The target here is an HTH arsR-type domain-containing protein from Pseudomonadota, and the sequence shown may be only one domain of it. ArsR-family proteins are typically DNA-binding transcriptional regulators.

Target sequence: MAKYDSKLDLLFSALSDPTRREILTRLSFGAASITELAEQHDMALPSFLKHLNKLEQAGLIHSEKNGRIRTCALAPDAFTPMQNWLSEQRAIWEQRLNQFDRYALELKRKRENETGSKN

The site is a long, mostly helical, mostly greasy surface. Its hydrophobic part includes the target's Leu8, Phe12, Phe79, Met82, Trp85, Leu86, Trp93, Leu97, Phe100 and Tyr103, with charged residues such as Asp9, Arg90, Arg96, Asp101 and Arg111 among them. The binder is a 92-residue helical minibinder.

Starting binder sequence: MKKKKKKKKKNKSFFDILIDWFEDFVEYLYDGLKERKKILKDLGGDDDEFKKMFKKLKKALNVLEKMFKKMREDGDVKGPQKDLKKYHKIIS

Co-folded model of the target and the binder:
């Protein structure tokens, strides 16, 4: 139970920052080097690297070093935790809405019994 | 010579697409809840427990709607985490 909350909390925390959202948008169009990404954001490199680390910890990006160049890309399954969460919410809400539907059926049966006893 | 001024039109950001999907989901749930309230009203349903359940579920959707709006507009760092916990507490 708590493990889903921890992963989901990391995901939403990572998405709550405008800089990290801009990074993700750029990476949705293709991989980029850290240097290329950093140049697009007007901030000190150590601060920028903290953003990348948070994205990687949340499973949203992967990075790989090839020689002197470190390349970032959107993780292939970056959205899977959110898709799973939404699927779970859909199931929960269907269960809750079904309780209303069952009550409606009970009211219909009650109404039919009342009309049947008009003698 | 036709000039199409779509060169600067950006595709929706990854984040905007995601938030659109969440907002559509919330709207779908609002509609489903509203429909059931109407049906129960037409059938004379007056059970206090179901009235409380309706208010509780509507509150949960309000929390989600507010959370996604803040994420889109302000990028509130701690707001979404707090709102998500609030939502889960309500719906559980």
């Amino acid at each position: 139970m708590a493990k889903y909350d921890s992963k989901l909390d990391l995901l939403f925390s990572a998405l709550s920052d405008p800089t990290r959202r801009e990074i993700l948008t750029r990476l949705s169009f293709g991989a980029a080097s850290i240097t290329e990404l950093a140049e697009q954001h007007d901030m000190a490199l150590p601060s920028f690297l903290k953003h990348l680390n948070k994205l990687e910890q949340a499973g949203l990006i992967h990075s790989e070093k090839n020689g002197r160049i470190r390349t970032c890309a959107l993780a292939p399954d970056a959205f899977t935790p959110m898709q799973n969460w939404l699927s779970e919410q859909r199931a929960i809400w269907e269960q809750r809405l079904n309780q209303f539907d069952r009550y409606a059926l009970e009211l219909k049966r009650k109404r039919e019994n009342e009309t049947g006893s008009k003698n | 010579m036709k000039k199409k001024k779509k060169k600067k039109k950006k595709n929706k950001s990854f984040f905007d697409i995601l938030i659109d999907w969440f907002e559509d989901f919330v709207e779908y749930l609002y509609d489903g809840l509203k429909e059931r309230k109407k049906i129960l009203k037409d059938l004379g349903g007056d059970d206090d427990e179901f009235k409380k359940m309706f208010k509780k579920l509507k509150k949960a959707l309000n929390v989600l709607e507010k959370m996604f709006k803040k994420m889109r507009e302000d990028g509130d760092v701690k707001g979404p985490q707090k709102d998500l916990k609030k939502y889960h507490k309500i719906i559980s």

Both the structures and the binding outcomes below were computed, not measured, and nothing here has been tested in the lab. Each trial made three substitutions at once in the parent sequence, meaning the best design so far, so a result belongs to the set unless another trial separates its members.

Trial 1 was Leu33Ala + Leu57Phe + His88Leu. Introduced into this binder, the set was predicted to be a setback for binding, so the parent sequence stayed as it was. Leu33, on helix 2, had packed against the target's Phe100, and Ala33 only grazed Leu97. On helix 3, Phe57 kept Trp93 and picked up Leu97 but lost Arg96 and Phe100. Leu88 swapped a hydrogen bond to Trp85 for packing on Tyr4. Alanine was probably too short to fill the space at position 33.

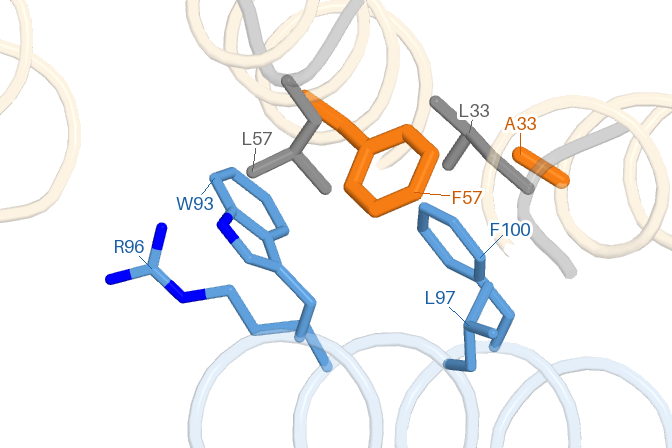
Close-up of Leu33Ala and Leu57Phe, with the old side chains in gray, the new ones in orange and the target's Trp93, Arg96, Leu97 and Phe100 in blue. Each close-up shows one of several predicted models, with close polar atoms joined by dashes; the description keeps to bonds found in a majority of the models.

Trial 2 was Trp21Leu + Tyr87Met + Ile91Gln. Following these substitutions, predicted binding to the target was reduced, and none was kept. Trp21, on helix 2, had covered the target's Gln83 and Leu86, while Leu21 held nothing steadily. On helix 4, Met87 kept Trp85 but lost Gln89 and Trp93, and Gln91 traded packing on Trp93 for a hydrogen bond to Gln89. The likeliest weak point is position 21, where the smaller side chain left its patch uncovered.

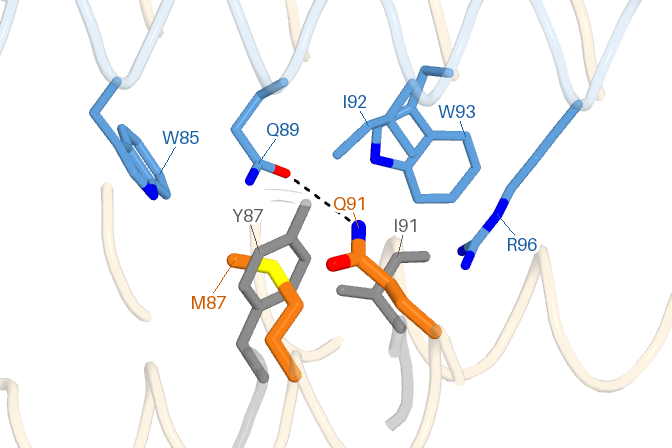
Close-up of Tyr87Met and Ile91Gln beside the target's Trp85, Gln89, Ile92, Trp93 and Arg96.

Trial 3 was Phe25Tyr + Tyr28Phe + Leu57Val. Once this variant was considered, binding was expected to decrease relative to the parent sequence, which therefore stood. Tyr25 lost the target's Leu86 but gained a hydrogen bond to the backbone of Arg90. Position 28 hardly touched the target before or after. Val57 held on to Trp93 and lost Arg96 and Phe100, probably because valine is smaller than leucine.

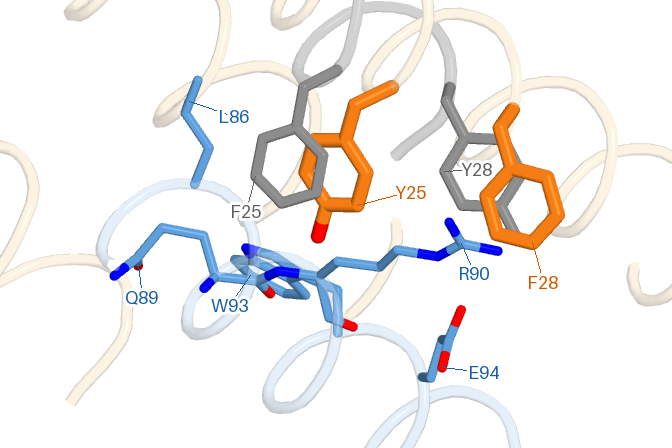
Close-up of Phe25Tyr and Tyr28Phe beside the target's Leu86, Gln89, Arg90, Trp93 and Glu94.

Trial 4 was Gly32Tyr + Leu64Ala + Gln81Glu. Versus the parent sequence, the variant was predicted to bind worse, and it was dropped. Tyr32, on helix 2, actually gained ground, packing on the target's Leu97 and Asp101 and hydrogen-bonding to Asp101. Ala64, on helix 3, let go of Trp85. Glu81, on helix 4, now sat against Asp9, and two negative charges side by side are a plausible part of the cost.

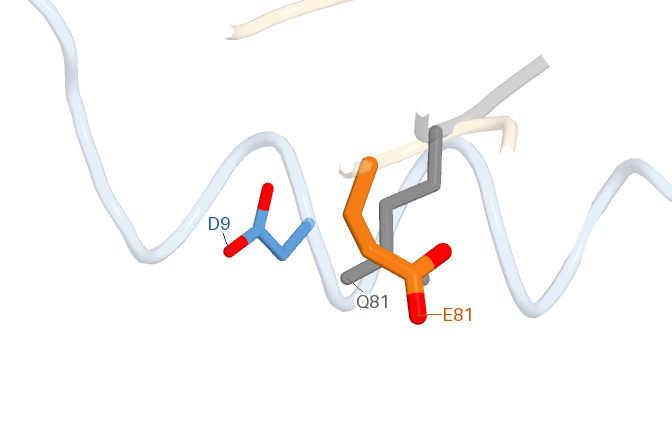
Close-up of Gln81Glu beside the target's Asp9.

Trial 5 was Leu40Met + Met53Ile + Tyr87Gln. Here's what the set was predicted to do to this binder: it lowered affinity by a large margin, so the parent sequence was unchanged. In the parent, Leu40 packed on the target's Phe100, Tyr103 and Ala104, Met53 on Gln99 and Phe100, and Tyr87 on Trp85 and Gln89, with hydrogen bonds to Gln89 and Trp93. The model could not place the new variant reliably on the target, so there are no new contacts to read and no way to say which substitution did the damage.

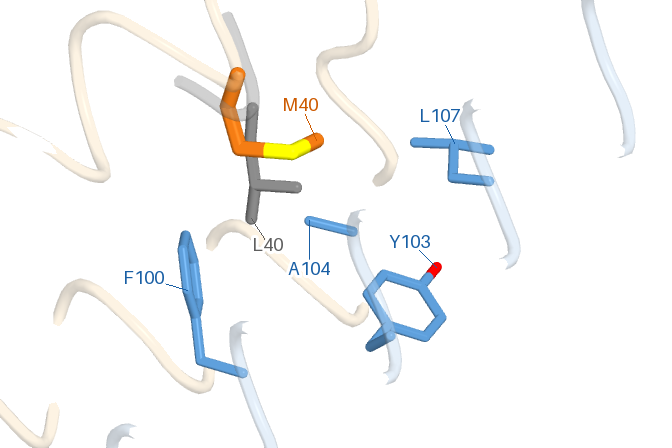
Close-up of Leu40Met near the target's Phe100, Tyr103, Ala104 and Leu107.

Trial 6 was Leu18Ile + Asp46His + Leu84Gln. With these substitutions, predicted binding came out about equal to the parent sequence, which was retained. Ile18 kept the target's Phe79 and Met82. His46 made no lasting contact, much like Asp46 before it. Gln84, on helix 4, held Leu8 but gave up Phe12 and Trp85, and the unchanged Leu40 also lost its contacts. New contacts from Leu33 to Trp93 and from Asp47 to Tyr103 and Leu107 may have balanced the books.

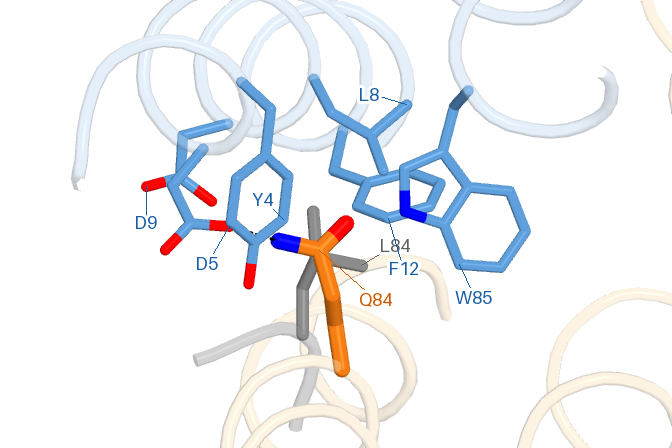
Close-up of Leu84Gln beside the target's Tyr4, Asp5, Leu8, Asp9, Phe12 and Trp85.

Trial 7 was Phe14Glu + Leu18Glu + Lys85Leu. Introduced into this binder, the set was predicted to be a neutral change for binding, and it was not carried forward. Glu14, on helix 2, kept the target's Phe79 but lost Leu24. Glu18 stayed on Met82 and added packing and a hydrogen bond to Gln83. Leu85 moved onto Tyr4. Putting two acids on a greasy patch looks costly, but the polar partner at Gln83 may have softened it.

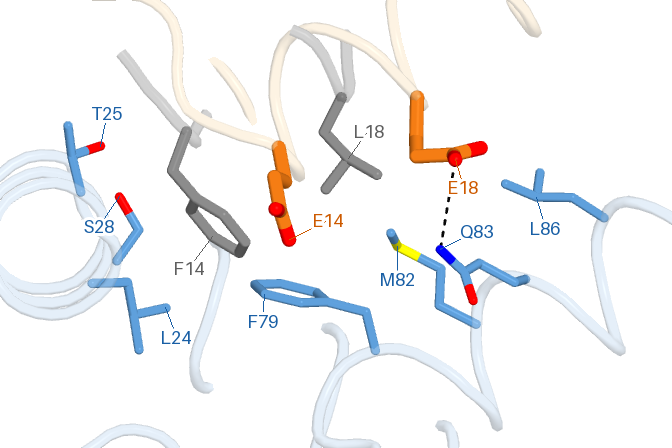
Close-up of Phe14Glu and Leu18Glu beside the target's Leu24, Thr25, Ser28, Phe79, Met82, Gln83 and Leu86.

Trial 8 was Tyr28Trp + Val77Trp + Tyr87Trp. Following these substitutions, predicted binding to the target was greatly enhanced, and all three were carried into the new parent sequence. Tyr28 had barely reached the target, whereas Trp28 packed on Arg90, Trp93, Glu94 and Leu97. In the loop before helix 4, Val77 had been nearly idle, and Trp77 covered Phe12, Leu15 and Ser16 and formed a backbone hydrogen bond with Ser16. Trp87 kept Trp85 and added Leu86, at the price of Tyr87's hydrogen bonds. The broad aromatic surface of tryptophan probably suited this site, though the three were never tested apart.

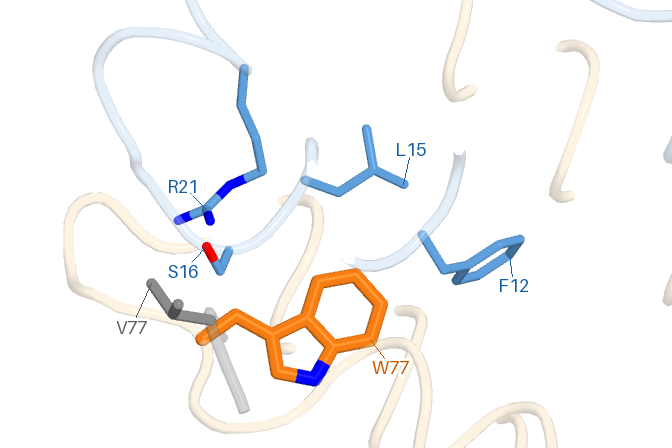
Close-up of Val77Trp beside the target's Phe12, Leu15, Ser16 and Arg21, with the old binder laid onto the new pose.

Trial 9 was Asn11Asp + Phe14Gly + Leu40Ile. Once this variant was considered, binding was expected to decrease sharply relative to the parent sequence, which stayed in place. Asp11 lost the target's Phe29. Phe14 had packed on Leu24, Leu60 and Phe79, and Gly14 held none of them. Ile40 kept all of Leu40's contacts. The binder also shifted on the target, and glycine's missing side chain at position 14 is a reasonable suspect.

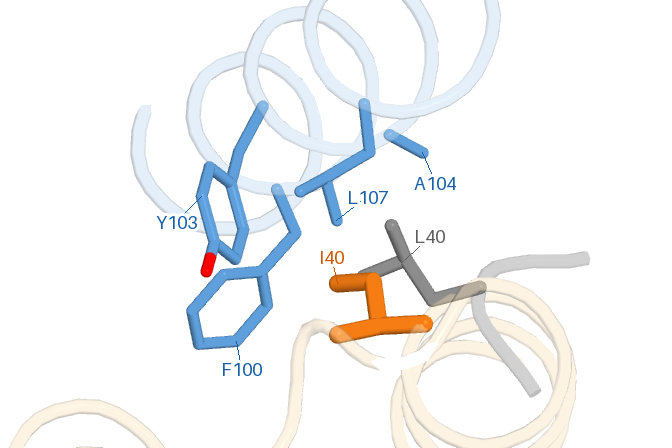
Close-up of Leu40Ile beside the target's Phe100, Tyr103, Ala104 and Leu107.

Trial 10 was Phe22Met + Phe25Ile + Trp87Thr. Versus the parent sequence, the variant was predicted to bind far worse, and it was discarded. Phe22 had packed on the target's Phe12, Met82, Trp85 and Leu86, and Met22 held nothing steadily. Ile25 only skimmed Leu86 and Arg90, and Thr87 only skimmed Gln89. Three aromatic rings had gone from a site rich in aromatic and greasy residues, which probably explains much of the loss.

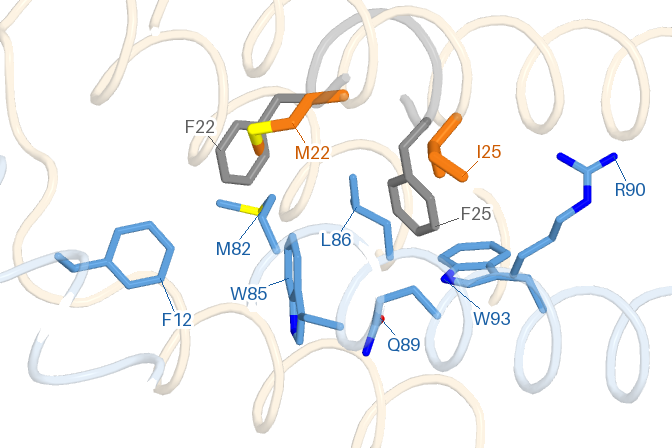
Close-up of Phe22Met and Phe25Ile beside the target's Phe12, Met82, Trp85, Leu86, Gln89, Arg90 and Trp93.

Trial 11 was Asn11Glu + Leu18Pro + Asp76His. Here's what the set was predicted to do to this binder: it lowered affinity by a large margin, so nothing was kept. Glu11 lost the target's Phe29. His76 removed a negative charge that had sat near the target's Asp17, which should have helped if anything. Pro18 still packed on Phe79 and Met82, so contact loss there is not the problem. Proline fits poorly inside a helix, and that may be the larger fault.

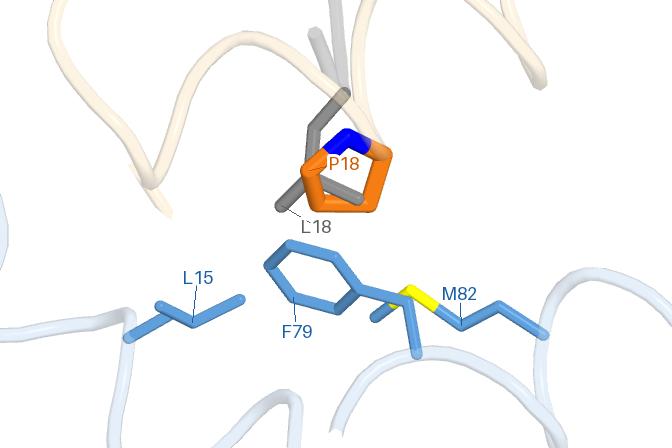
Close-up of Leu18Pro beside the target's Leu15, Phe79 and Met82.

Trial 12 was Leu18Met + Lys70Ile + Leu84Arg. With these substitutions, predicted binding came out far weaker than for the parent sequence, which was kept. Met18 held the target's Met82 and added Gln83, and Ile70, on helix 3, gained Asp9 and Ser13. Leu84 had packed on Tyr4, Leu8, Phe12 and Trp85, while Arg84 held none of them, and the binder shifted. A positive charge probably sat badly in that greasy pocket.

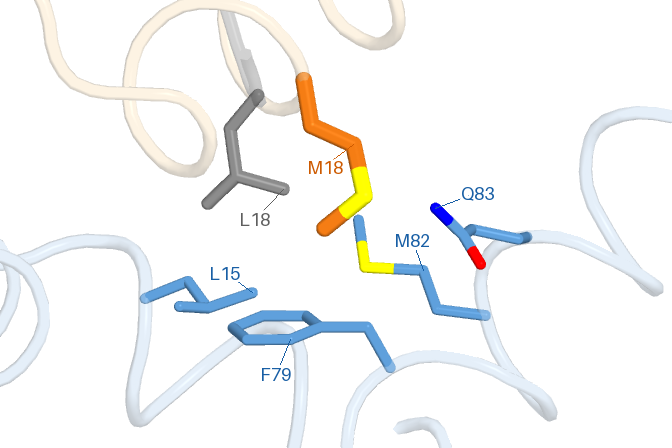
Close-up of Leu18Met beside the target's Leu15, Phe79, Met82 and Gln83.

Trial 13 was Lys12Leu + Asp42Ile + Gly75Ile. Introduced into this binder, the set was predicted to be a severe setback for binding, and the parent sequence stood. Leu12 lost a faint touch on the target's Ser28 and Phe29. Ile42 gained a backbone hydrogen bond to Arg111, and Ile75 kept the one Gly75 had made to Arg21. Elsewhere, Phe22 lost Met82 and Leu40 lost Ala104. These changes look too small for so large a drop, so the contacts leave it mostly unexplained.

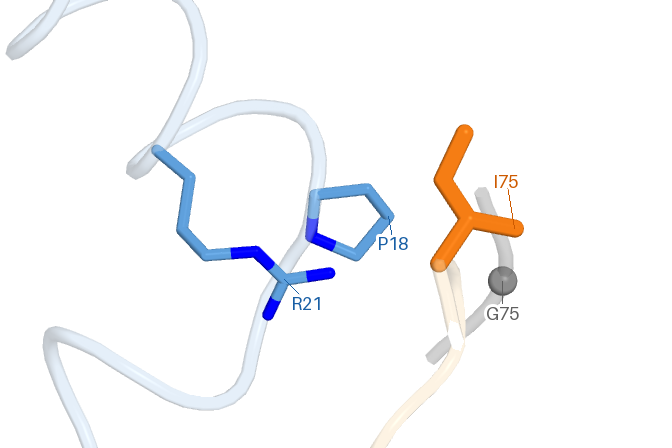
Close-up of Gly75Ile beside the target's Pro18 and Arg21, with the old binder laid onto the new pose.

Trial 14 was Leu29Ile + Leu33Met + Leu84Phe. Following these substitutions, predicted binding to the target was greatly reduced, and none was adopted. Ile29 kept the target's Trp93, Met33 moved from Leu97 to Trp93, and Phe84 kept every contact Leu84 had made. The losses came from unchanged residues: Leu40 left Ala104, Met53 left Trp93 and Met67 left Phe12. The bulkier ring at position 84 may have disturbed its surroundings, but the contacts do not prove it.

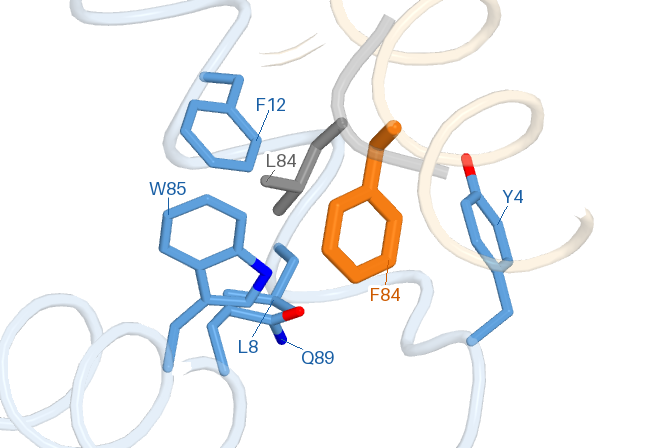
Close-up of Leu84Phe beside the target's Tyr4, Leu8, Phe12, Trp85 and Gln89, with the old binder laid onto the new pose.

Trial 15 was Ile17Gly + Gln81Tyr + Ser92Tyr. Once this variant was considered, binding was expected to fall far below the parent sequence, which did not change. Ile17, on helix 2, had packed on the target's Phe79, and Gly17 did not. Tyr81 gained Leu8 and Phe12 and a hydrogen bond to Asp9. The binder's Tyr92 gave up bonds to Gln89 and Arg96 for packing on the target's Ile92. The pose shifted too, and the lost side chain at position 17 is a likely contributor.

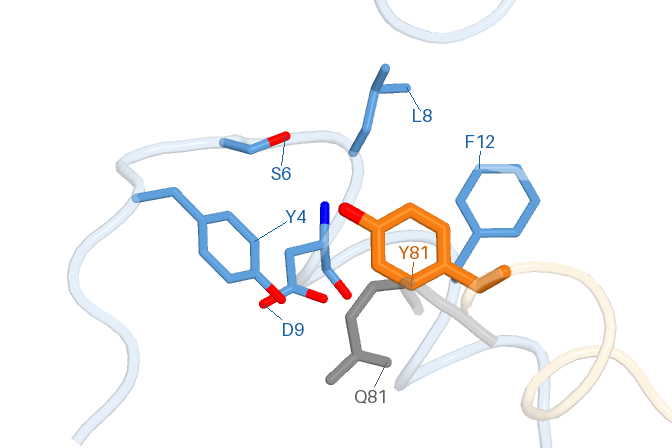
Close-up of Gln81Tyr beside the target's Tyr4, Ser6, Leu8, Asp9 and Phe12, with the old binder laid onto the new pose.

Trial 16 was Ser13Leu + Ile39Met + Leu84Met. Versus the parent sequence, the variant was predicted to bind far worse, and it was set aside. Leu13 kept the target's Phe29 and added Thr25, and Met39 gained Ala104. Met84 held Phe12 and Trp85 but lost Tyr4 and Leu8. Nearby, Phe14 lost its backbone hydrogen bond to Ser28 and Phe15 lost Leu24. Perhaps the larger Leu13 crowded that end of the binder, but the cause is uncertain.

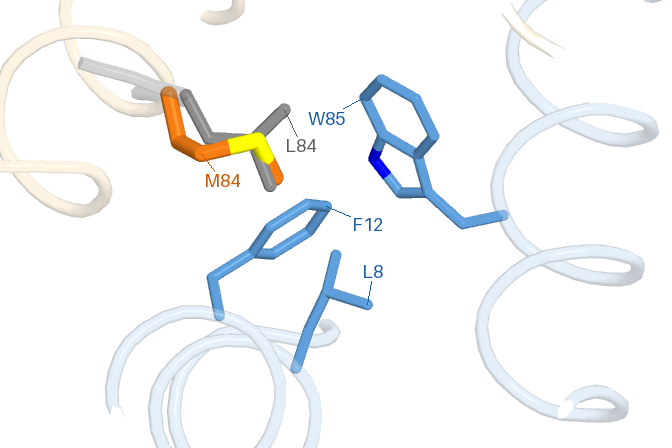
Close-up of Leu84Met beside the target's Leu8, Phe12 and Trp85, with the old binder laid onto the new pose.

Trial 17 was Trp21Tyr + Phe50Leu + Met67Ala. Here's what the set was predicted to do to this binder: it raised affinity, and all three joined the Trp28, Trp77 and Trp87 substitutions in the parent sequence. Tyr21 kept the target's Phe79 and Gln83, exchanged Met82 for Leu86, and added a hydrogen bond to Gln83. Leu50, on helix 3, kept Phe100 and gained Tyr103 and Ala104. Ala67 lost Phe12. Tyrosine's mix of ring and polar group probably suited position 21, next to both greasy residues and a glutamine.

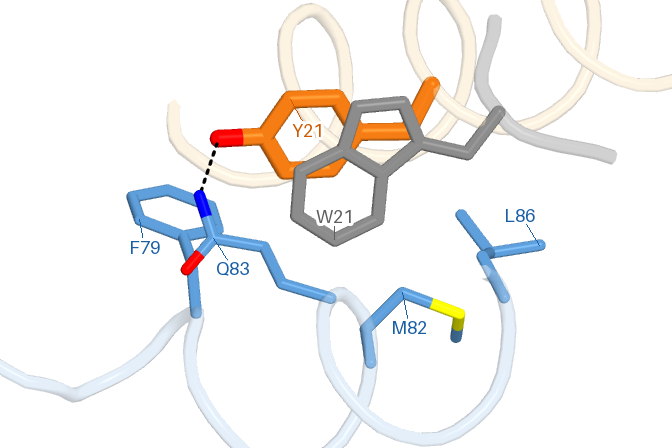
Close-up of Trp21Tyr beside the target's Phe79, Met82, Gln83 and Leu86.

Trial 18 was Gln81Leu + His88Ala + Ser92Gln. With these substitutions, predicted binding came out about equal to the parent sequence, which was left alone. Leu81 kept the target's Phe12 and added Tyr4 and Asp9. Ala88 lost Tyr4, and Gln92 exchanged a backbone hydrogen bond to Arg96 for packing on Ala2. The extra greasy contact at position 81 may have paid for the losses at the other two.

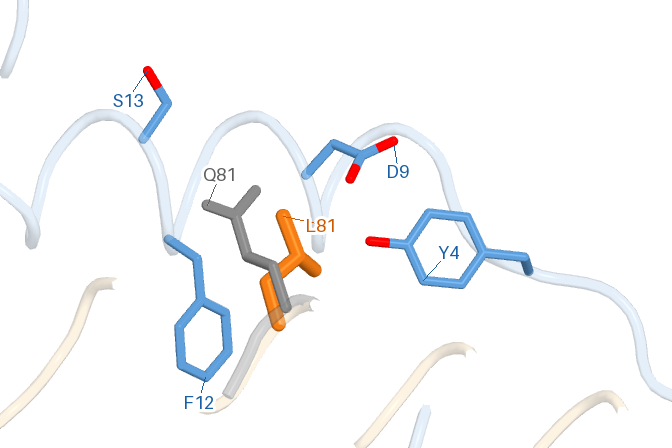
Close-up of Gln81Leu beside the target's Tyr4, Asp9, Phe12 and Ser13.

Trial 19 was Ile17Ala + Gln81Leu + His88Ala. Introduced into this binder, the set was predicted to be a severe setback for binding, and it was rejected. Leu81 packed on the target's Leu8, Asp9 and Phe12, and Ala88 only brushed Gln89. Ala17 still packed on Phe79. Two of these substitutions had held level in trial 18 alongside Ser92Gln, so Ile17Ala is the main suspect, probably because alanine fills less space.

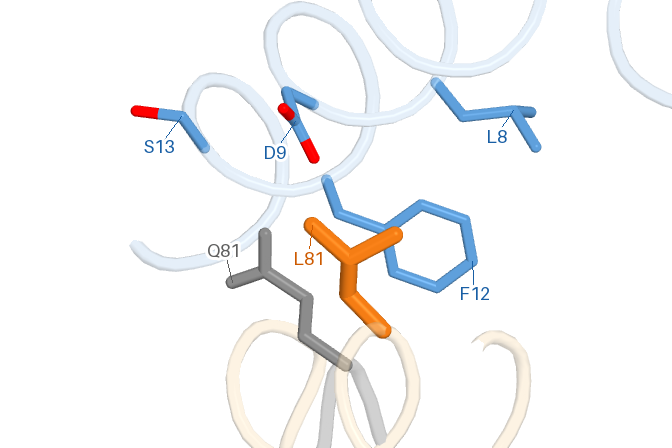
Close-up of Gln81Leu beside the target's Leu8, Asp9, Phe12 and Ser13.

The best design overall was therefore the one from trial 17, predicted to bind far better than the starting binder. It carries Trp21Tyr, Tyr28Trp, Phe50Leu, Met67Ala, Val77Trp and Tyr87Trp.

Final binder sequence: MKKKKKKKKKNKSFFDILIDYFEDFVEWLYDGLKERKKILKDLGGDDDELKKMFKKLKKALNVLEKAFKKMREDGDWKGPQKDLKKWHKIIS

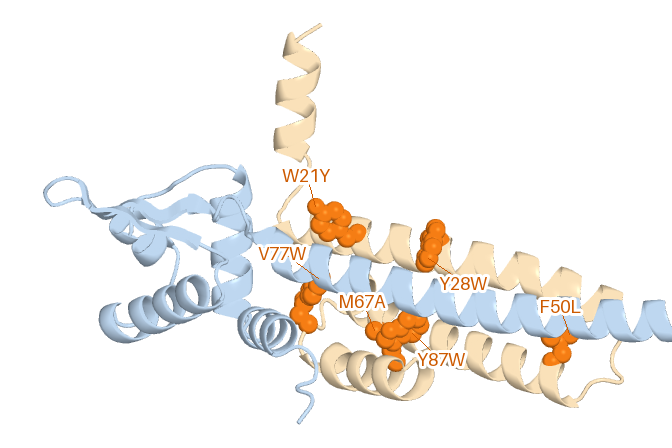
The whole final complex, with the target in pale blue, the binder in pale orange and the side chains that differ from the start as orange spheres.

So what does this target want from a binder? The predictions favor a helix 2 that lays large, greasy, mostly aromatic side chains along the target's long helix. Phe14, Ile17, Phe22 and Phe25 are best left alone: every set that shrank one of them fell far behind, although Phe14Glu was tolerated in one set. Position 21 seems to want an aromatic ring with some polarity, and Trp28 reaches a patch that tyrosine and phenylalanine hardly touched. Position 18 accepted isoleucine or glutamate, but avoid proline there.

On helix 3, keep Leu57, since both replacements came in weaker sets, and favor Leu50 against Phe100, Tyr103 and Ala104. Around helix 4, the predictions favor tryptophan at 77 and 87. Leu84 is the safest choice in its pocket: arginine, phenylalanine and methionine all came in much weaker sets, while glutamine held level only in the starting binder. Position 81 tolerates leucine, but an acid there faces Asp9.

Polar contacts work best at the edges, as with Arg36 to Asp101, Asp46 to Arg111 and Tyr21 to Gln83. Because substitutions always came in threes, treat most of these single-position lessons as strong hints, not settled facts.